Reading an antibody interface with acyl carrier protein

How can a binder cover exposed methionines and other nonpolar side chains when acids, amides and lysines lie among them? Covering grease is favorable, but stripping water from a polar group has a price. That is the problem posed by this site on an acyl carrier protein from Hyphomicrobiales.

Target sequence: MQLYDVVAGVLKIDPSDLCEQSNALNTPNWDSLRHIELMLAVETTFGANFSMAEMVSMQDLGDMRKLLEVKGVKFDDSEPIRLSA

Starting antibody Fv: VH: EVQLVESGGVVVQPGGSLRLSCAASGFTFSRNLMSWVRQAPGKGLEWVSLISWNEGFAYYADSVKGRFTISRDNSKNSLYLQMSSLRAEDTALYYCASINLEIPEEEIDVMGVWGKGTTVTVSS VL: DIQMTQSPSSLSASVGDRVTITCQASQVIRYFLNWYQQKPGKAPKLLIYDASNLLTGVPSRFSGSGSGTDFTFTISSLQPEDIATYYCQQDYSAPLTFGPGTKVDIK

Here is the predicted structure of the unmutated complex.
Amino acid sequence: MQLYDVVAGVLKIDPSDLCEQSNALNTPNWDSLRHIELMLAVETTFGANFSMAEMVSMQDLGDMRKLLEVKGVKFDDSEPIRLSA
Amino acid sequence: EVQLVESGGVVVQPGGSLRLSCAASGFTFSRNLMSWVRQAPGKGLEWVSLISWNEGFAYYADSVKGRFTISRDNSKNSLYLQMSSLRAEDTALYYCASINLEIPEEEIDVMGVWGKGTTVTVSS
Amino acid sequence: DIQMTQSPSSLSASVGDRVTITCQASQVIRYFLNWYQQKPGKAPKLLIYDASNLLTGVPSRFSGSGSGTDFTFTISSLQPEDIATYYCQQDYSAPLTFGPGTKVDIK
């Protein structure tokens, strides 16, 4: 289960184009509707629960990954973390 | 020093307009969810509005929807509340607050930062 | 909208007493419930987030518990500086809502 694949699936983009700094300002198709859709997809995929405040506070995928780790999610060792595109 | 300072509260007539400002310092304003909360004299807390870091989301209490507009300018570390069609029941102390509490542990120290408030009085 | 209620509306207790305040949401909010303290003439201060997590620097006599719709806030041994009004608040969904507050006084 890889974070970039889930997000890219919702945004309809290539997961190789995502990095930890990817956000709504620098990533194609990432508008307010898709942001809510990807947060819900992430909840379902990783078994996490987000408040509305948490959903709207996420700036980039790095923040999202940190929040998921705080909620007890363990990421697959096979996912390469990219710090920039 | 972490600080939020509200300004712009005055006495205004019903039907009038007013803009509140909130200046932030001592923390990374652009990484925080920002909110307005008000308290009428002798009453409890009432959430007014909330805005995301990039203004992609803005939410309002039903009592102010359509009359108030929240905005922010991250380059000026400032939060705003544009109020219109003011009513007597909008009379309150208006607080600026940061409410983002679950996003990275380094930012937990700025969670729950509140200003001292600015008073809006709507009086005929 | 999710309405929040609190009980009691006010209480008086002696220094050293255990104080319990309850908060109820009109809909399930899981654990997304915060507790605030407001001392007279001051801005509110967050004490507890996500029902049970004590903010750094908040005395350990404060605690919270609950999930779903029913939540409890406890001061294990009331101190004079705990005179305040305490509010619960949900951030599960917009609009965010506060409970009506519980005023705590010393006898």

All structures and binding outcomes here are computed rather than measured. H: and L: mark the binder's heavy and light chains, each numbered sequentially, and unprefixed residues belong to the target. Each round is compared with the parent sequence, the best design so far.

1. True or false: H:N54->V, in CDR-H2, weakens binding. Prediction: true, it becomes far weaker, and the parent sequence stays. The asparagine only grazes A24 and L25, yet with valine no reliable bound arrangement emerges. Such light contact cannot explain the loss; perhaps a side chain branched near the backbone suits this loop poorly.

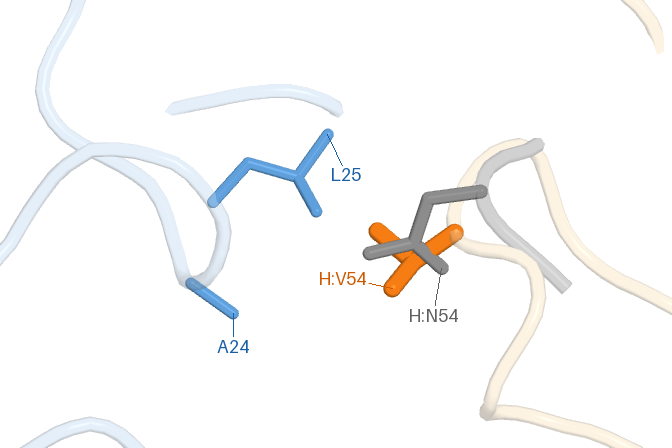
H:N54->V beside A24 and L25, with the old side chain gray, the new one orange and target residues blue. Only one of the repeated predictions is pictured each time, with dashes for its possible hydrogen bonds; the discussion ignores those that don't recur across predictions.

2. Does H:G56->M, also in CDR-H2, weaken or strengthen the association? Prediction: it strengthens it greatly, and is carried forward. Glycine offers a backbone hydrogen bond to S32. Methionine gives that up but lies against A24, D31, S32 and H35, so its long, flexible side chain probably fills unused space. Elsewhere, H:N54 settles against L25 and H:I103 leaves M58.

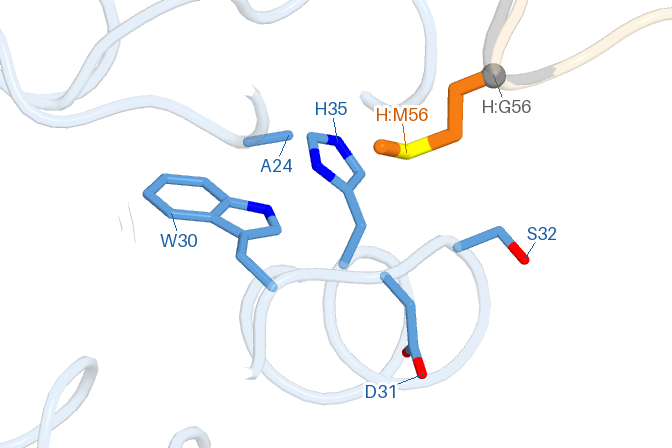
H:G56->M with A24, W30, D31, S32 and H35.

3. Would the CDR-L3 variant L:Y92->D bind less well than the parent sequence? Prediction: no, it would bind better, and we keep it. Tyrosine shares a backbone hydrogen bond with M52, which aspartate merely brushes. However, L:D91 gains a hydrogen bond to the A53 backbone and H:L50 meets M52, while contacts with L25, N49 and K71 are lost. Removing the bulky ring may let the neighbors sit better.

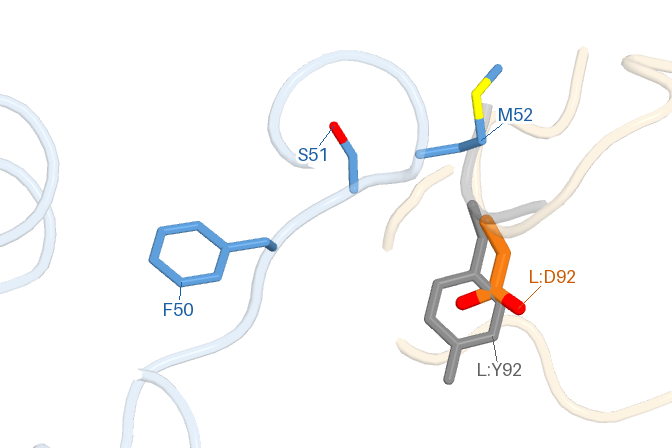
L:Y92->D with F50, S51 and M52.

4. Do H:I99->F and H:I103->Y together, in CDR-H3, make the binder stickier? Prediction: yes, stickier, and both enter the parent sequence. H:I99 scarcely reaches A53, whereas phenylalanine rests on it. H:I103 lies against K66, but tyrosine finds no lasting partner, and H:P104 also leaves K66. Covering the alanine's methyl group plausibly helps, although neither replacement can be credited alone.

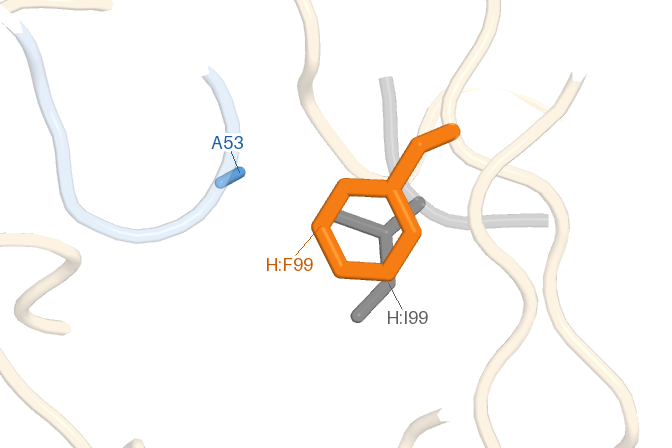
H:I99->F, one of the paired replacements, with A53.

5. Which better describes H:F57->S, in CDR-H2: a stronger binder or a weaker one? Prediction: a far weaker one, so phenylalanine stays. Its ring spans S32, H35, I36 and V56, while serine just skims S32 and V56. A small hydroxyl side chain presumably leaves this partly nonpolar surface uncovered.

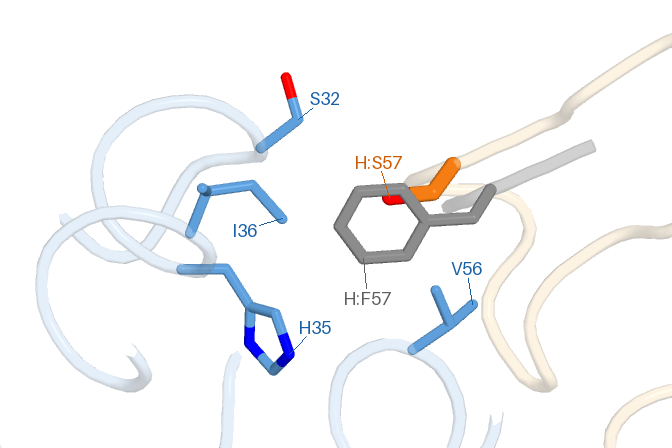
H:F57->S with S32, H35, I36 and V56.

6. True or false: H:R31->K, in CDR-H1, weakens binding. Prediction: false, binding barely shifts, and the parent sequence stands. Both residues lie against Q59 and hydrogen-bond to it through their backbone. Lysine loses the salt bridge to D63, while L:D91 gains a hydrogen bond to S51. Either these changes offset each other or the bridge contributes little.

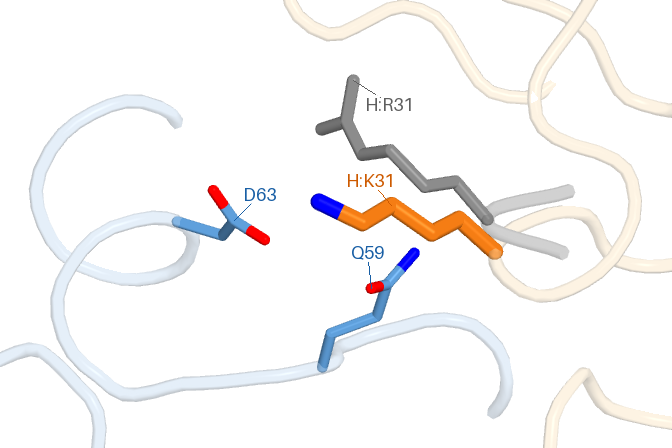
H:R31->K with Q59 and D63.

7. Does L:D92->N weaken or strengthen the association? Prediction: it does neither, so aspartate remains. Both side chains have only glancing contact with M52. Since a neutral amide serves equally well, the gain in round 3 probably owes more to losing tyrosine than to adding negative charge.

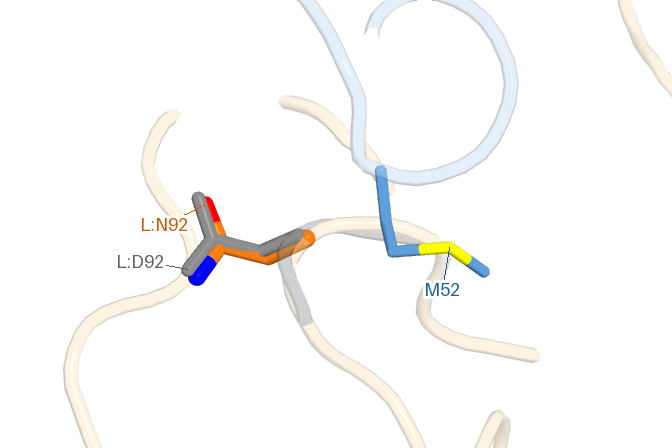
L:D92->N beside M52.

8. Would the CDR-L1 variant L:F32->I bind less well than the parent sequence? Prediction: yes, much less well, and it is dropped. Phenylalanine covers N49, F50 and S51; isoleucine reaches only S51. A new hydrogen bond from L:Y31 to N49 does not compensate. Both residues are hydrophobic, so the ring's breadth and flatness seem to be what this target loop needs.

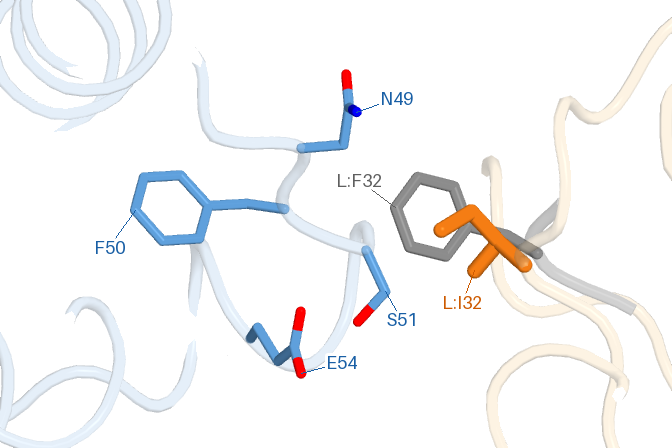
L:F32->I with N49, F50, S51 and E54.

9. Does H:L33->V, in CDR-H1, make the binder stickier? Prediction: no, less sticky, so leucine stays. Leucine touches A53, V56 and S57, but the shorter valine misses A53. H:Y59 also loses V56, and L:R30 its hydrogen bond to the F50 backbone. New contacts from H:W53 to S57 and H:D109 to E54 fail to make up the difference, suggesting that leucine's reach matters.

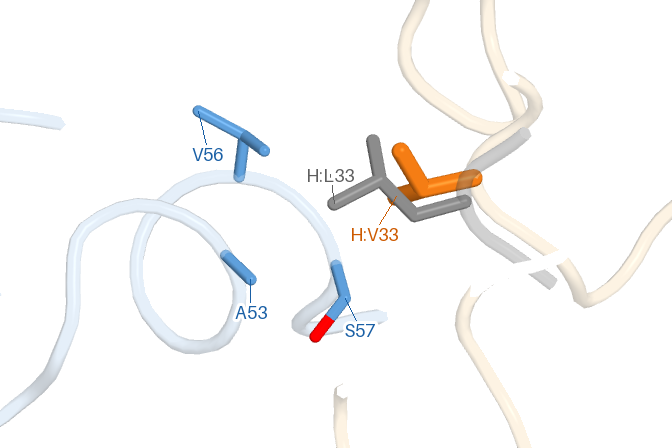
H:L33->V with A53, V56 and S57.

10. Which better describes H:I108->R, in CDR-H3: a stronger binder or a weaker one? Prediction: neither, it binds equivalently and is not kept. Isoleucine hardly meets V70, whereas arginine forms a salt bridge with D63. Meanwhile H:D109 presses against E54, acid beside acid. That repulsion, or the cost of taking water away from the charges, may cancel the benefit.

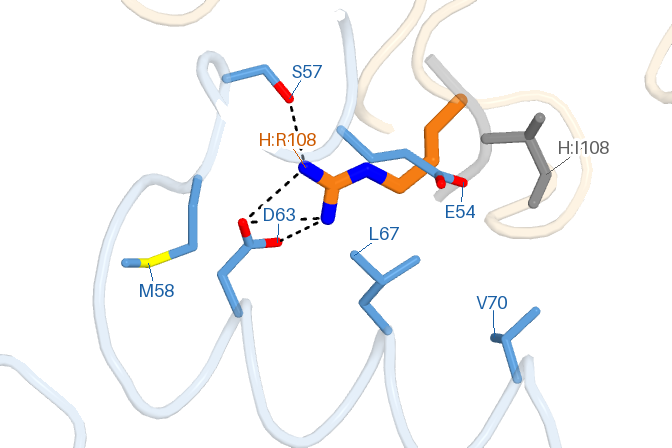
H:I108->R with E54, S57, M58, D63, L67 and V70.

11. True or false: H:R31->K together with H:N100->Q, in CDR-H3, weakens binding. Prediction: false, binding hardly moves, and neither is adopted. Lysine again holds Q59 without bridging to D63, and neither amide at H:100 has a steady target partner. L:D91 gains its hydrogen bond to S51 as L:R30 loses one to F50. Compared with round 6, glutamine appears to add nothing.

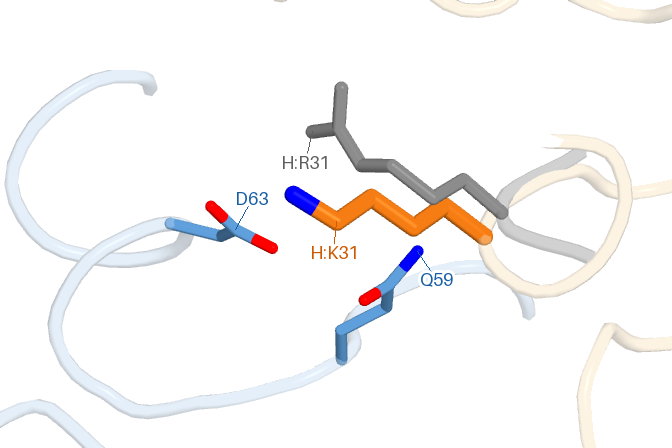
H:R31->K, one of the paired replacements, with Q59 and D63.

12. Does H:D109->E, in CDR-H3, weaken or strengthen the association? Prediction: neither, and the parent sequence is unchanged. Aspartate touches A53 and hydrogen-bonds to S57. The longer glutamate lies along A53, E54 and S57 without that bond, so wider contact may simply balance the lost polar interaction.

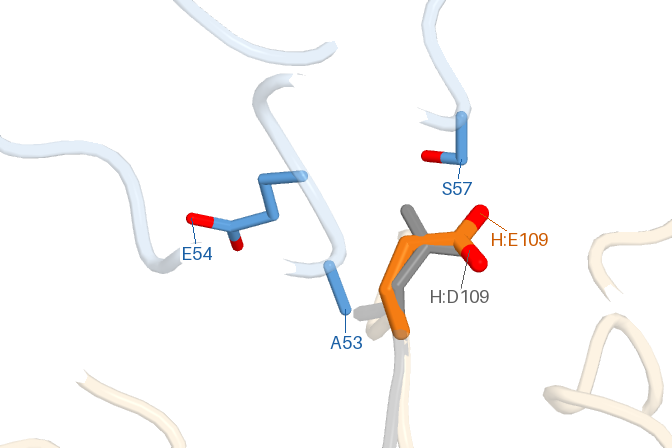
H:D109->E with A53, E54 and S57.

13. Would H:R31->T bind less well than the parent sequence? Prediction: no, about as well, and arginine stays. Threonine preserves both the backbone hydrogen bond and the packing with Q59, with no charge to offer D63. Taken with lysine, this suggests that the salt bridge is dispensable.

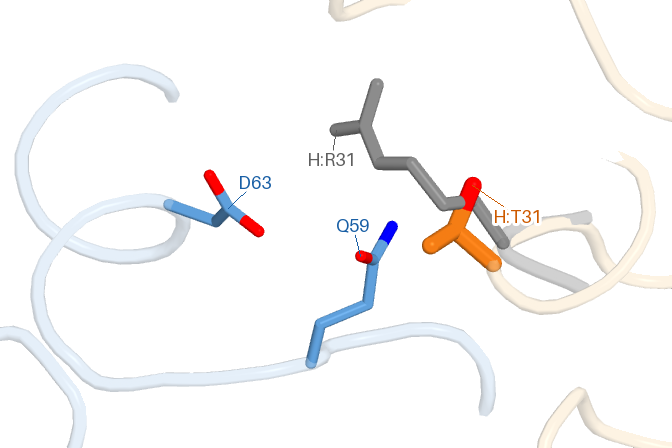
H:R31->T with Q59 and D63.

14. Does H:N54->V make the present parent sequence stickier? Prediction: no, less sticky, and it is set aside. Where asparagine grazes A24 and L25, valine now sits against L25, but H:M56 loses H35 and H:F57 loses I36. As in round 1, valine may disturb the loop, here gaining a contact at its neighbors' expense.

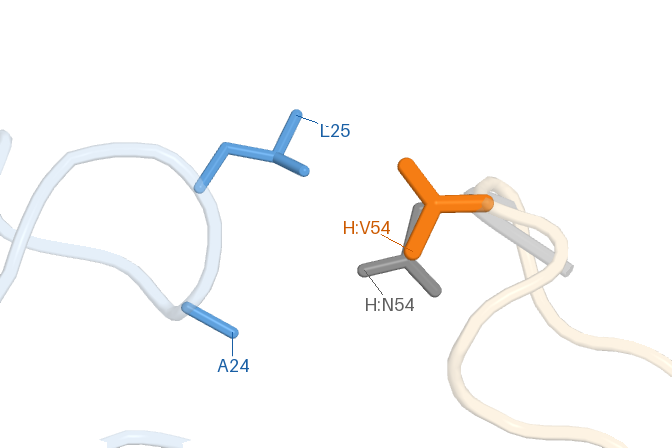
H:N54->V with A24 and L25.

15. Which better describes L:R30->N in CDR-L1 combined with L:L96->F in CDR-L3: a stronger binder or a weaker one? Prediction: neither, it binds equivalently, so both are left out. Arginine bridges to E43 and hydrogen-bonds to N49 and the F50 backbone; asparagine only brushes N49. Phenylalanine extends leucine's contact with M52 to A53. L:D91 and L:D92 gain backbone bonds to A53 and M52 respectively, while H:L50 loses M52 and H:D109 loses A53. Gains and losses may cancel, but the pair hides each replacement's share.

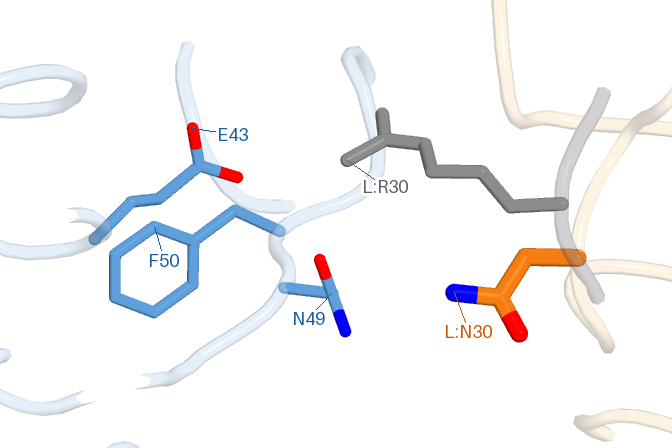
L:R30->N, one of the paired replacements, with E43, N49 and F50.

The best design overall comes from round 4. It carries H:G56->M, H:I99->F, H:I103->Y and L:Y92->D, has a confidently modelled interface, and is predicted to bind far better than the start.

Final sequence: VH: EVQLVESGGVVVQPGGSLRLSCAASGFTFSRNLMSWVRQAPGKGLEWVSLISWNEMFAYYADSVKGRFTISRDNSKNSLYLQMSSLRAEDTALYYCASFNLEYPEEEIDVMGVWGKGTTVTVSS VL: DIQMTQSPSSLSASVGDRVTITCQASQVIRYFLNWYQQKPGKAPKLLIYDASNLLTGVPSRFSGSGSGTDFTFTISSLQPEDIATYYCQQDDSAPLTFGPGTKVDIK

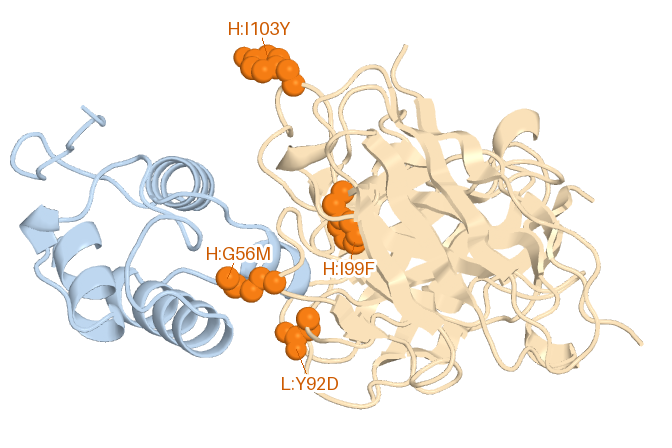
The final complex, with the target pale blue, the binder pale orange and side chains that differ from the start as orange spheres.

So what does this target want? The predictions favor broad nonpolar coverage: methionine at H:56 and an aromatic ring at H:57 around S32 and H35, another ring at L:32 across N49 to S51, and leucine at H:33 reaching A53, V56 and S57. Phenylalanine at H:99 also covers A53, though its support comes only from a paired replacement. They favor a small polar residue over tyrosine at L:92, and tolerate several side chains at H:31, whose backbone holds Q59.

The predictions argue against shrinking H:33, H:57 or L:32, and against valine at H:54. Neither adding nor removing a salt bridge to D63 appreciably changes predicted binding, so at this site they favor attending to shape first.